# Substitutions in a minibinder against a STAS/SEC14 domain protein

The starting design is a helical, 78-residue minibinder that rests its first and third helices against a STAS/SEC14 domain-containing protein from Maricaulaceae. All structures and binding effects described here are computed predictions, not measurements.

Target sequence, possibly one domain of the protein: MTDLRLERFELEGANVFCARLLGVNRFAQSRENAAALAERLVREQRDGLILDYRACTLDHTIEQFAEIAEIFIARVPKTCRIAYVYGPDNMMHALVMTKRLKAAGYPAAAFADWEGAEGFARKTGR

Starting design: NKEAIERVLRFIAYLEAFVKQGDSEEAKELLKEYLTEARRLKRADEEGEDEEEIEEILEKIDEIQERFVEYVNNSDDQ

Predicted starting complex, target first:
Amino acid sequence: MTDLRLERFELEGANVFCARLLGVNRFAQSRENAAALAERLVREQRDGLILDYRACTLDHTIEQFAEIAEIFIARVPKTCRIAYVYGPDNMMHALVMTKRLKAAGYPAAAFADWEGAEGFARKTGR
Amino acid sequence: NKEAIERVLRFIAYLEAFVKQGDSEEAKELLKEYLTEARRLKRADEEGEDEEEIEEILEKIDEIQERFVEYVNNSDDQ
Repeated sequence: MTDLRLERFELEGANVFCARLLGVNRFAQSRENAAALAERLVREQRDGLILDYRACTLDHTIEQFAEIAEIFIARVPKTCRIAYVYGPDNMMHALVMTKRLKAAGYPAAAFADWEGAEGFARKTGR
Repeated sequence: NKEAIERVLRFIAYLEAFVKQGDSEEAKELLKEYLTEARRLKRADEEGEDEEEIEEILEKIDEIQERFVEYVNNSDDQ
């Protein structure tokens, strides 16, 4: 069992925060990380977020994903562009989060590669 | 590939819940296509069909999954 680790960084030349998740992402940790991330996005006034799931494993239920989405919806400004990068084992997880965020009015999208996610998150208009 | 088959079967429950929460005919059509190929995959695996046939079915499933991603990314309603 590999403990979850987050690699955090920023895009060069854009106000976009990036987090790469590595290891096993359990629901309790996911809740805590989502809350901390939402507070960071507000505090730092970020225009975008990229979440890279390619190196993590998660098995959240649909109800658990709804709880995670609500944490973002409660705090993160609707103007923040949110991009997920998925791997073969977590594509549906990225899609569930994306759909819920889009339904709440966020510019959100899911991508199989970093380049697509970067292009989406880096946009400054709509 | 045994891991890919298991992944496809687990995916069905998420897709069904995903489609039920909307009124999109496109999403319903995608789910119908996915279930058709998932049933083919399950049958092929159970009957011990060769890896080439299983790979062909998995490629079709990958294409349908990509269309789901496009649908989700481009959806403006909900």

On binder helix 1, Arg7 forms a salt bridge with target Asp89, while Phe11, Tyr14, Leu15 and Phe18 surround target Met92. On helix 3, Val69 and Val72 cover target Leu95, and Asn73 hydrogen-bonds to the target's backbone. Each candidate carries substitutions in the working design, meaning the best binder so far.

## Val69Trp and Gln78Arg

Q: Val69 in helix 3 nestles against target Tyr86, Met91 and Leu95, while the terminal Gln78 grazes target Lys99 and Ala103. Is binding lost with Val69Trp and Gln78Arg?

A: Yes, predicted binding declines sharply, and the binder cannot be placed reliably. Tryptophan may be too bulky for the space valine fills, or arginine may repel target Lys99, but the pair leaves the cause unresolved.

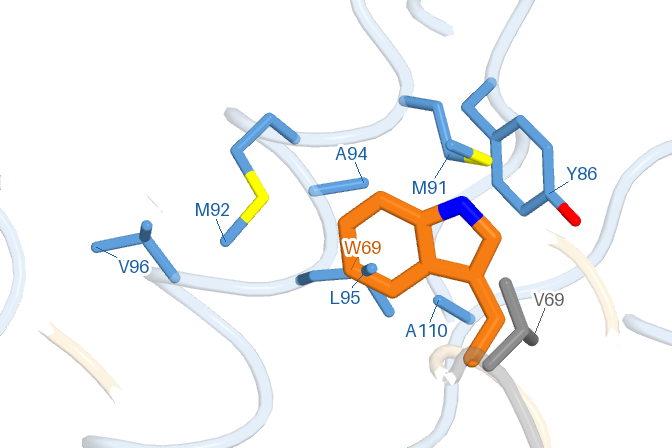
Val69Trp laid onto the earlier pose, with the old side chain gray, the new one orange, and target residues including Tyr86, Met91 and Leu95 blue. These views use one predicted model apiece and draw its polar contacts as dashes; some don't hold up in repeat predictions, and the text doesn't count them.

## Asn73Tyr

Q: Asn73 in helix 3 touches target Ala109 and Ala110, hydrogen-bonds to the latter's backbone, and uses its own backbone to bond with target Lys102. Does Asn73Tyr improve binding?

A: No, it makes predicted binding much worse. No dependable bound arrangement emerges. A large ring probably cannot reproduce the close hydrogen bonding of a compact amide.

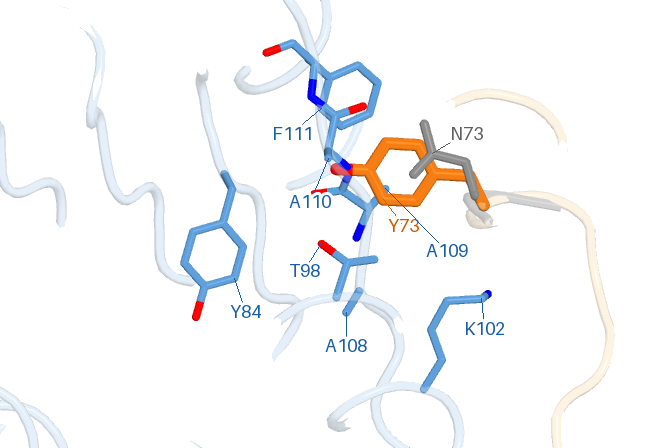
Asn73Tyr laid onto the earlier pose, near target Lys102, Ala109 and Ala110.

## Glu66Asp

Q: Glu66 in helix 3 has no lasting contact with the target. Is Glu66Asp an upgrade?

A: No, it is predicted to be more of a sidegrade. Aspartate keeps the charge and likewise finds no steady partner, which probably explains the tie.

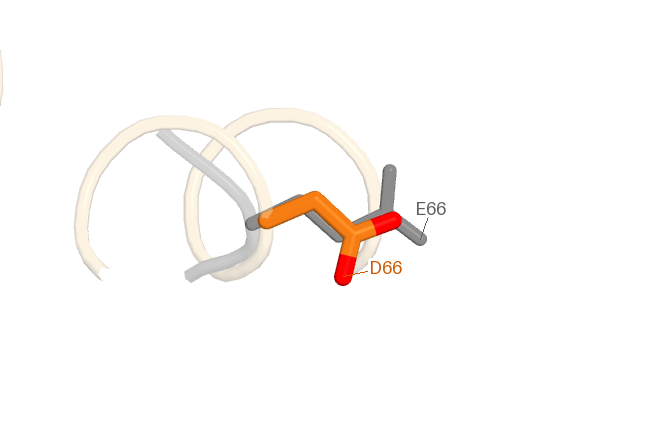
Glu66Asp, with no target residue near enough to draw.

## Phe11Leu

Q: Phe11 in helix 1 leans on target Met91 and Met92. Is Phe11Leu good or bad for binding?

A: Neither, according to the prediction. Leucine keeps only the Met92 contact, suggesting that a smaller hydrophobic side chain suffices here.

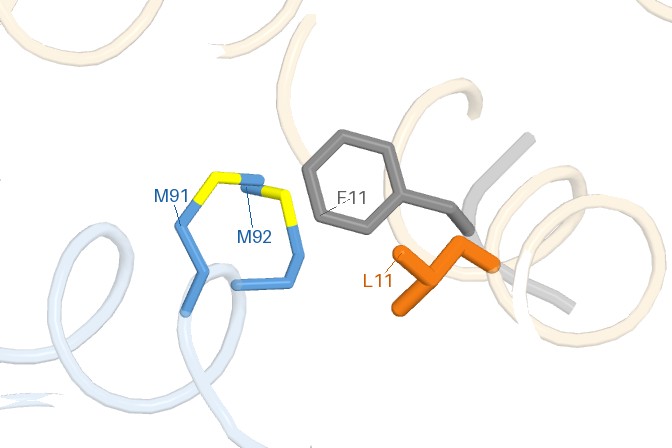
Phe11Leu beside target Met91 and Met92.

## Ser75Thr

Q: Ser75, in the loop after helix 3, hydrogen-bonds through its backbone to target Lys102. Can the Ser75Thr candidate out-bind the working design?

A: No, it ties in the prediction. Threonine makes the same bond, as seems reasonable for an interaction that uses the main chain.

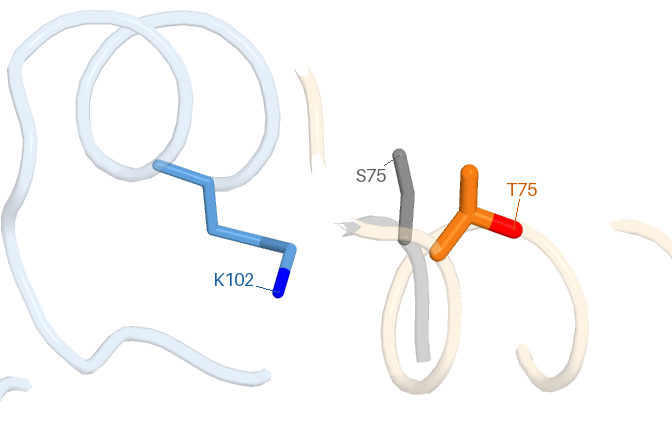
Ser75Thr beside target Lys102.

## Gly22Leu

Q: Gly22, in the loop after helix 1, has no steady hold on the target. True or false: Gly22Leu changes binding very little?

A: False; predicted binding improves, and Gly22Leu enters the working design. Leucine lies against target Lys99, probably using the hydrocarbon stretch beneath lysine's charged tip, which glycine has no side chain to reach. Elsewhere, binder Arg10 gains a salt bridge to target Asp89, binder Phe11 touches that same residue, and binder Phe18 reaches target Val96. Binder Asn73 loses its packing against target Ala110 but keeps the hydrogen bond.

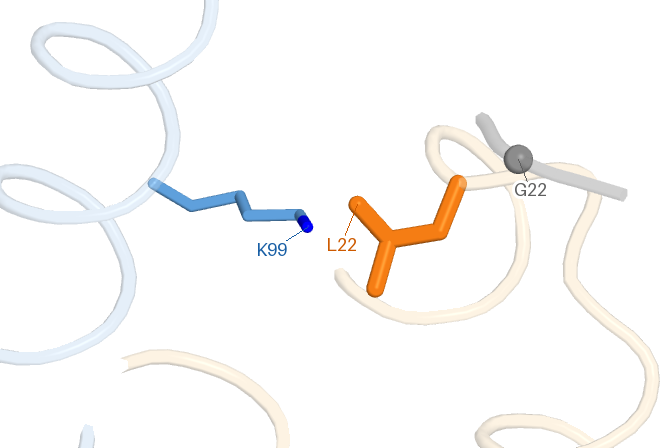
Gly22Leu beside target Lys99.

## Asp62His

Q: Asp62 in helix 3 makes no regular target contact. Is binding lost with Asp62His?

A: No, predicted binding is preserved. Histidine also stays clear of the target, so removing this negative charge apparently matters little.

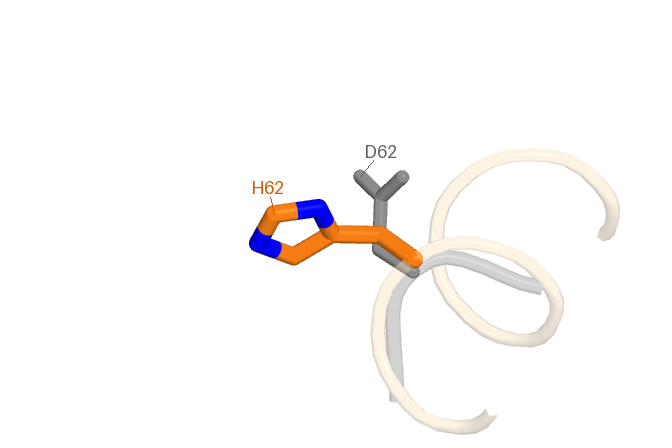
Asp62His, with no target residue close enough to show.

## Asn73Asp

Q: Asn73 in helix 3 still touches target Ala109 and hydrogen-bonds with target Lys102 and Ala110. Does Asn73Asp improve binding?

A: No, modelled binding becomes far worse, and the binder's placement is uncertain. Aspartate has nearly the same shape as asparagine, but its charged side chain cannot donate a hydrogen bond. Together with the tyrosine result, this suggests that the backbone of target Ala110 needs a compact, neutral donor.

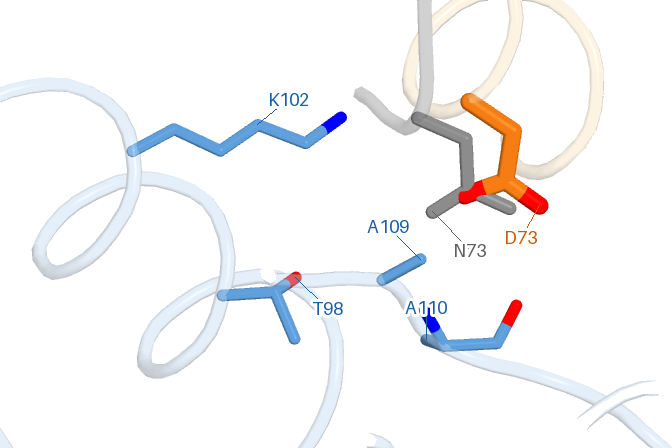
Asn73Asp with target Thr98, Lys102, Ala109 and Ala110.

## Leu22Ile and Tyr71Phe

Q: Loop residue Leu22 rests on target Lys99, which Tyr71 in binder helix 3 only brushes. Is Leu22Ile with Tyr71Phe an upgrade?

A: No, the computed result is a sidegrade. Isoleucine maintains the lysine contact, while phenylalanine has no consistent partner. The tyrosine hydroxyl appears dispensable in this combination.

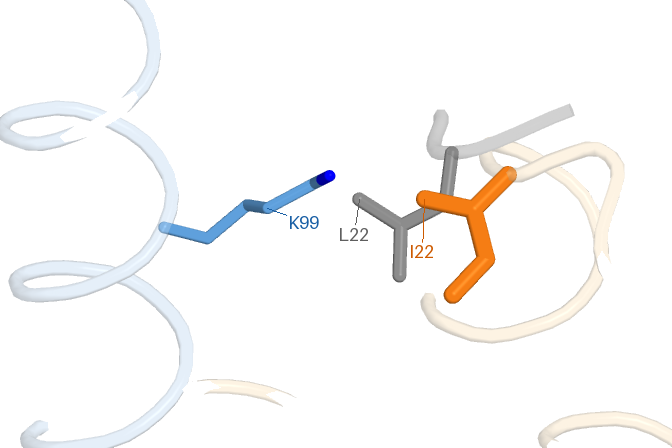
Leu22Ile beside target Lys99.

## Glu66Asp and Asp77Phe

Q: Glu66 in helix 3 remains unengaged, while Asp77 in the binder's tail lies against target Lys99 and forms a salt bridge with it. Good or bad for binding: Glu66Asp with Asp77Phe?

A: Good, with a large predicted gain, and both join the working design. Phe77 spreads across target Lys99, Lys102 and Ala103, while Asp66 just grazes target Tyr86. Binder Arg7 gains packing against target Asp89 as binder Phe11 loses it, binder Val69 reaches target Ala110, and binder Ser75 gives up a hydrogen bond to target Lys99.

Because Glu66Asp alone is neutral in the starting design, Phe77 is the likelier source of the gain. Covering the alanine and the lysine stems with a ring may be worth more than a salt bridge that competes with water.

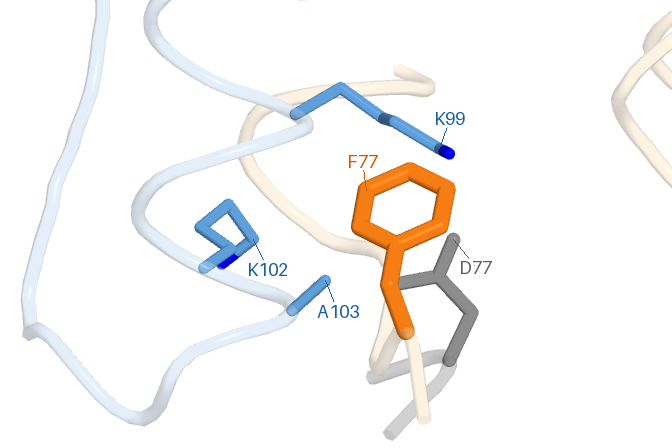
Asp77Phe beside target Lys99, Lys102 and Ala103.

## Gln65Gly

Q: Gln65 in helix 3 sits against target Met91. Can the Gln65Gly candidate out-bind the working design?

A: No, it is expected to tie. Glycine hardly reaches that methionine, and binder Arg10 loses its salt bridge to target Asp89. Meanwhile, binder Asp66 hydrogen-bonds to target Tyr86 and binder Phe68 meets target Leu95, which may offset the losses.

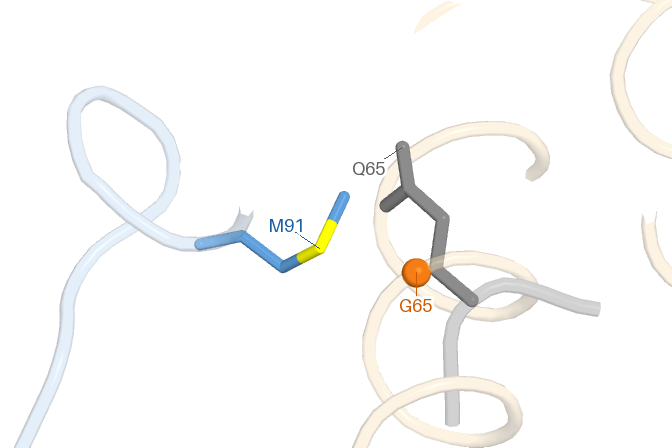
Gln65Gly beside target Met91.

## Arg10Lys and Phe77Leu

Q: Arg10 in helix 1 pairs with target Asp89, and Phe77 in the tail covers target Lys99, Lys102 and Ala103. True or false: Arg10Lys with Phe77Leu changes binding very little?

A: False; predicted binding deteriorates. Lys10 finds no stable partner, Leu77 keeps the target's lysines but misses its Ala103, and binder Arg7 loses packing against target Asp89. The Arg10 bridge also vanishes in the neutral Gln65Gly candidate, hinting that the lost ring matters more, though neither substitution is tested alone.

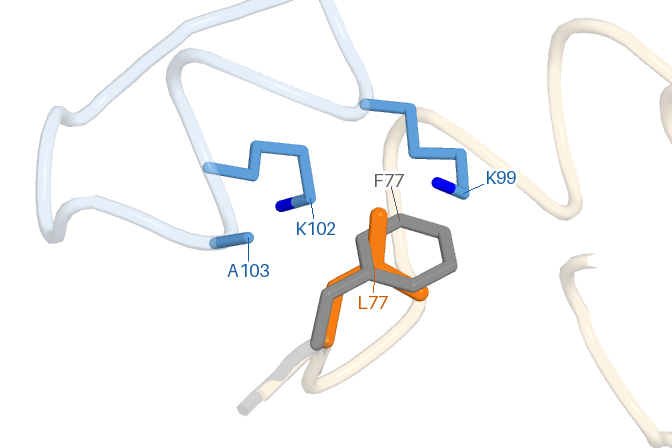
Phe77Leu beside target Lys99, Lys102 and Ala103.

## Phe11Ile and Asp66Met

Q: Phe11 in helix 1 contacts target Met91 and Met92, and Asp66 in helix 3 skims target Tyr86. Is binding lost with Phe11Ile and Asp66Met?

A: No, it is preserved in the prediction. Ile11 only brushes the target's methionines, and Met66 makes no lasting contact. Binder Tyr14 gains a hydrogen bond to the backbone of target His60, possibly compensating for the looser fit.

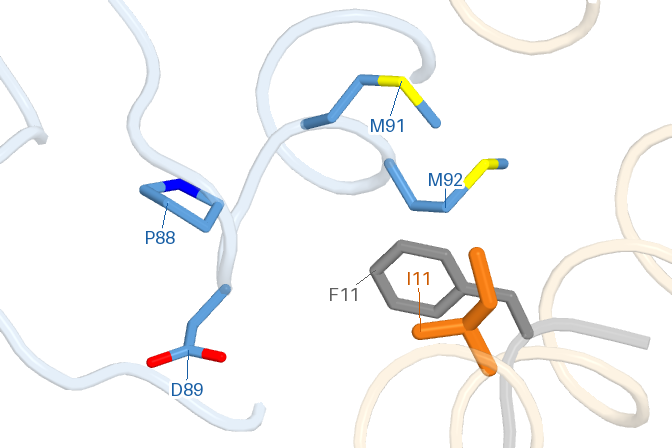
Phe11Ile near target Pro88, Asp89, Met91 and Met92.

## Leu22Ile

Q: Leu22 in the loop still lies along target Lys99. Does Leu22Ile on its own improve binding?

A: No, its computed effect is roughly neutral. Isoleucine touches the same lysine, suggesting that hydrophobic bulk counts for more here than the position of the branch.

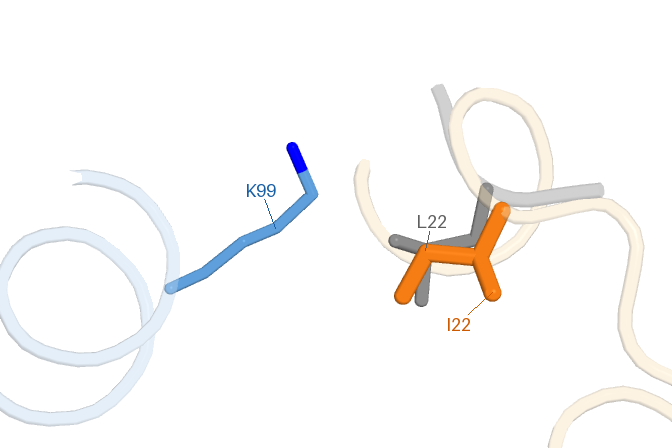
Leu22Ile next to target Lys99.

## Phe11Leu and Gln65Asn

Q: Phe11 in helix 1 and Gln65 in helix 3 both meet target Met91, and Phe11 also touches target Met92. Is Phe11Leu with Gln65Asn an upgrade?

A: No, the prediction makes it a sidegrade. Leu11 holds target Met92 and Asn65 holds target Met91, so the smaller pair seems to cover the patch adequately. Binder Tyr14 adds contacts with target Thr61 and His93 and a hydrogen bond to the backbone of target His60, without evident net benefit.

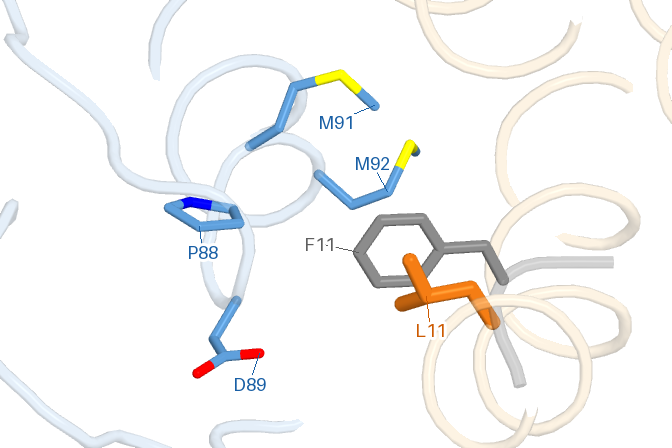
Phe11Leu near target Pro88, Asp89, Met91 and Met92.

## Leu15Glu and Ser75Ala

Q: Leu15 in helix 1 presses against target Met92, and the backbone of loop residue Ser75 bonds to target Lys102. Good or bad for binding: Leu15Glu with Ser75Ala?

A: Bad, as predicted binding weakens. Ala75 keeps the backbone bond, but Glu15 no longer engages the target. Binder Phe11 loses target Met91, and binder Tyr14 loses target Ile62 and Met92. Binder Phe18 and Gln21 now meet target Ile62, with Gln21 also reaching target Val96. A charge beside the hydrophobic patch plausibly unsettles helix 1, although Ser75Ala may contribute.

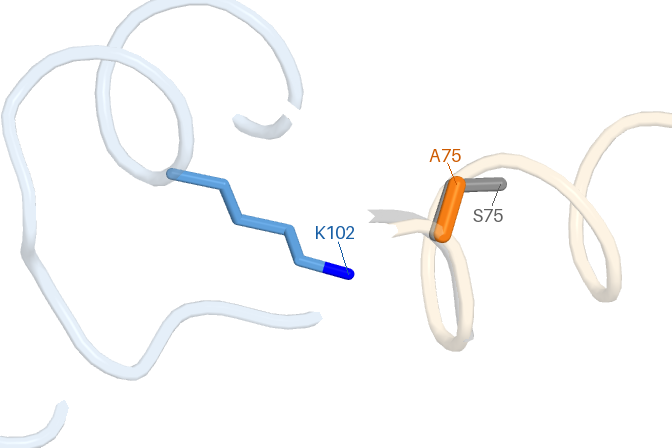
Ser75Ala beside target Lys102.

## Glu52Ala

Q: Glu52 in helix 3 has no sustained target contact. Can the Glu52Ala candidate out-bind the working design?

A: No, the two tie in modelled binding. Alanine is equally unengaged, presumably because this end of the helix lies outside the interface.

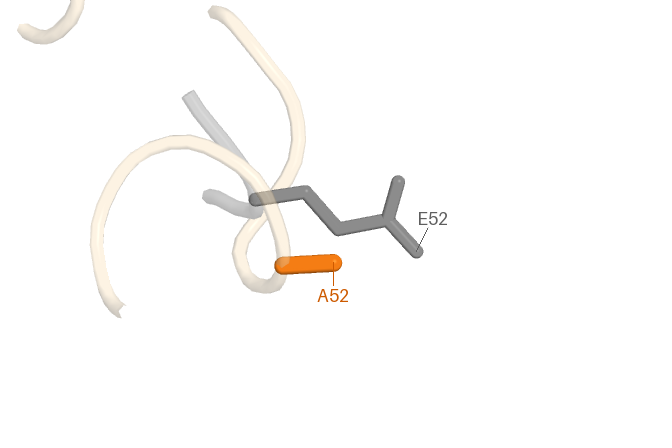
Glu52Ala, with no target residue within drawing range.

## The design with Gly22Leu, Glu66Asp and Asp77Phe

The best design overall carries these three substitutions and is predicted to bind far better than the start, with a confidently modelled interface.

Final design: NKEAIERVLRFIAYLEAFVKQLDSEEAKELLKEYLTEARRLKRADEEGEDEEEIEEILEKIDEIQDRFVEYVNNSDFQ

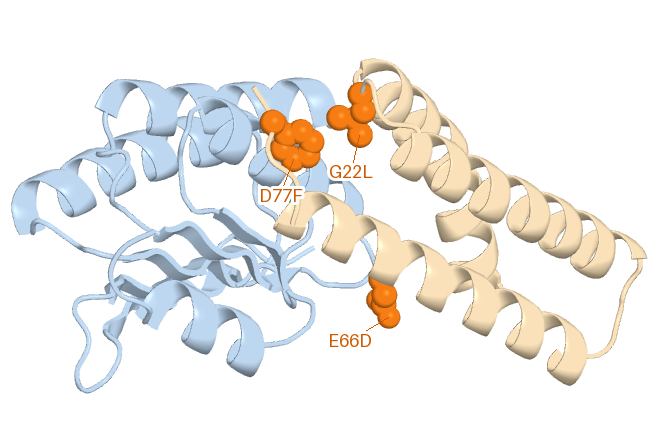
The whole final complex, with the target pale blue, the binder pale orange, and side chains that differ from the start as orange spheres.

## What this target wants from a binder

The predictions favor a hydrophobic face over target Met91, Met92 and Leu95, supplied by binder Phe11, Tyr14, Leu15, Phe18, Val69 and Val72. Beside it, they favor asparagine at binder position 73, bonded to the target's backbone; both tyrosine and aspartate fare far worse.

The predicted gains accompany nonpolar contacts from the binder's loops. Leucine or isoleucine at position 22 suits target Lys99, and phenylalanine at position 77 appears to suit the surface of target Lys99, Lys102 and Ala103. A lysine-rich patch, it seems, need not be met with an acid.

Binder Arg7 and Arg10 complement target Asp89, though the Arg10 bridge appears dispensable. Binder position 11 accepts smaller hydrophobic residues, and positions 52, 62, 65, 66 and 71 tolerate the substitutions tried. With less certainty, because each comes paired with another change, the predictions argue against great bulk at binder position 69, a negative charge at 15 and a smaller side chain at 77.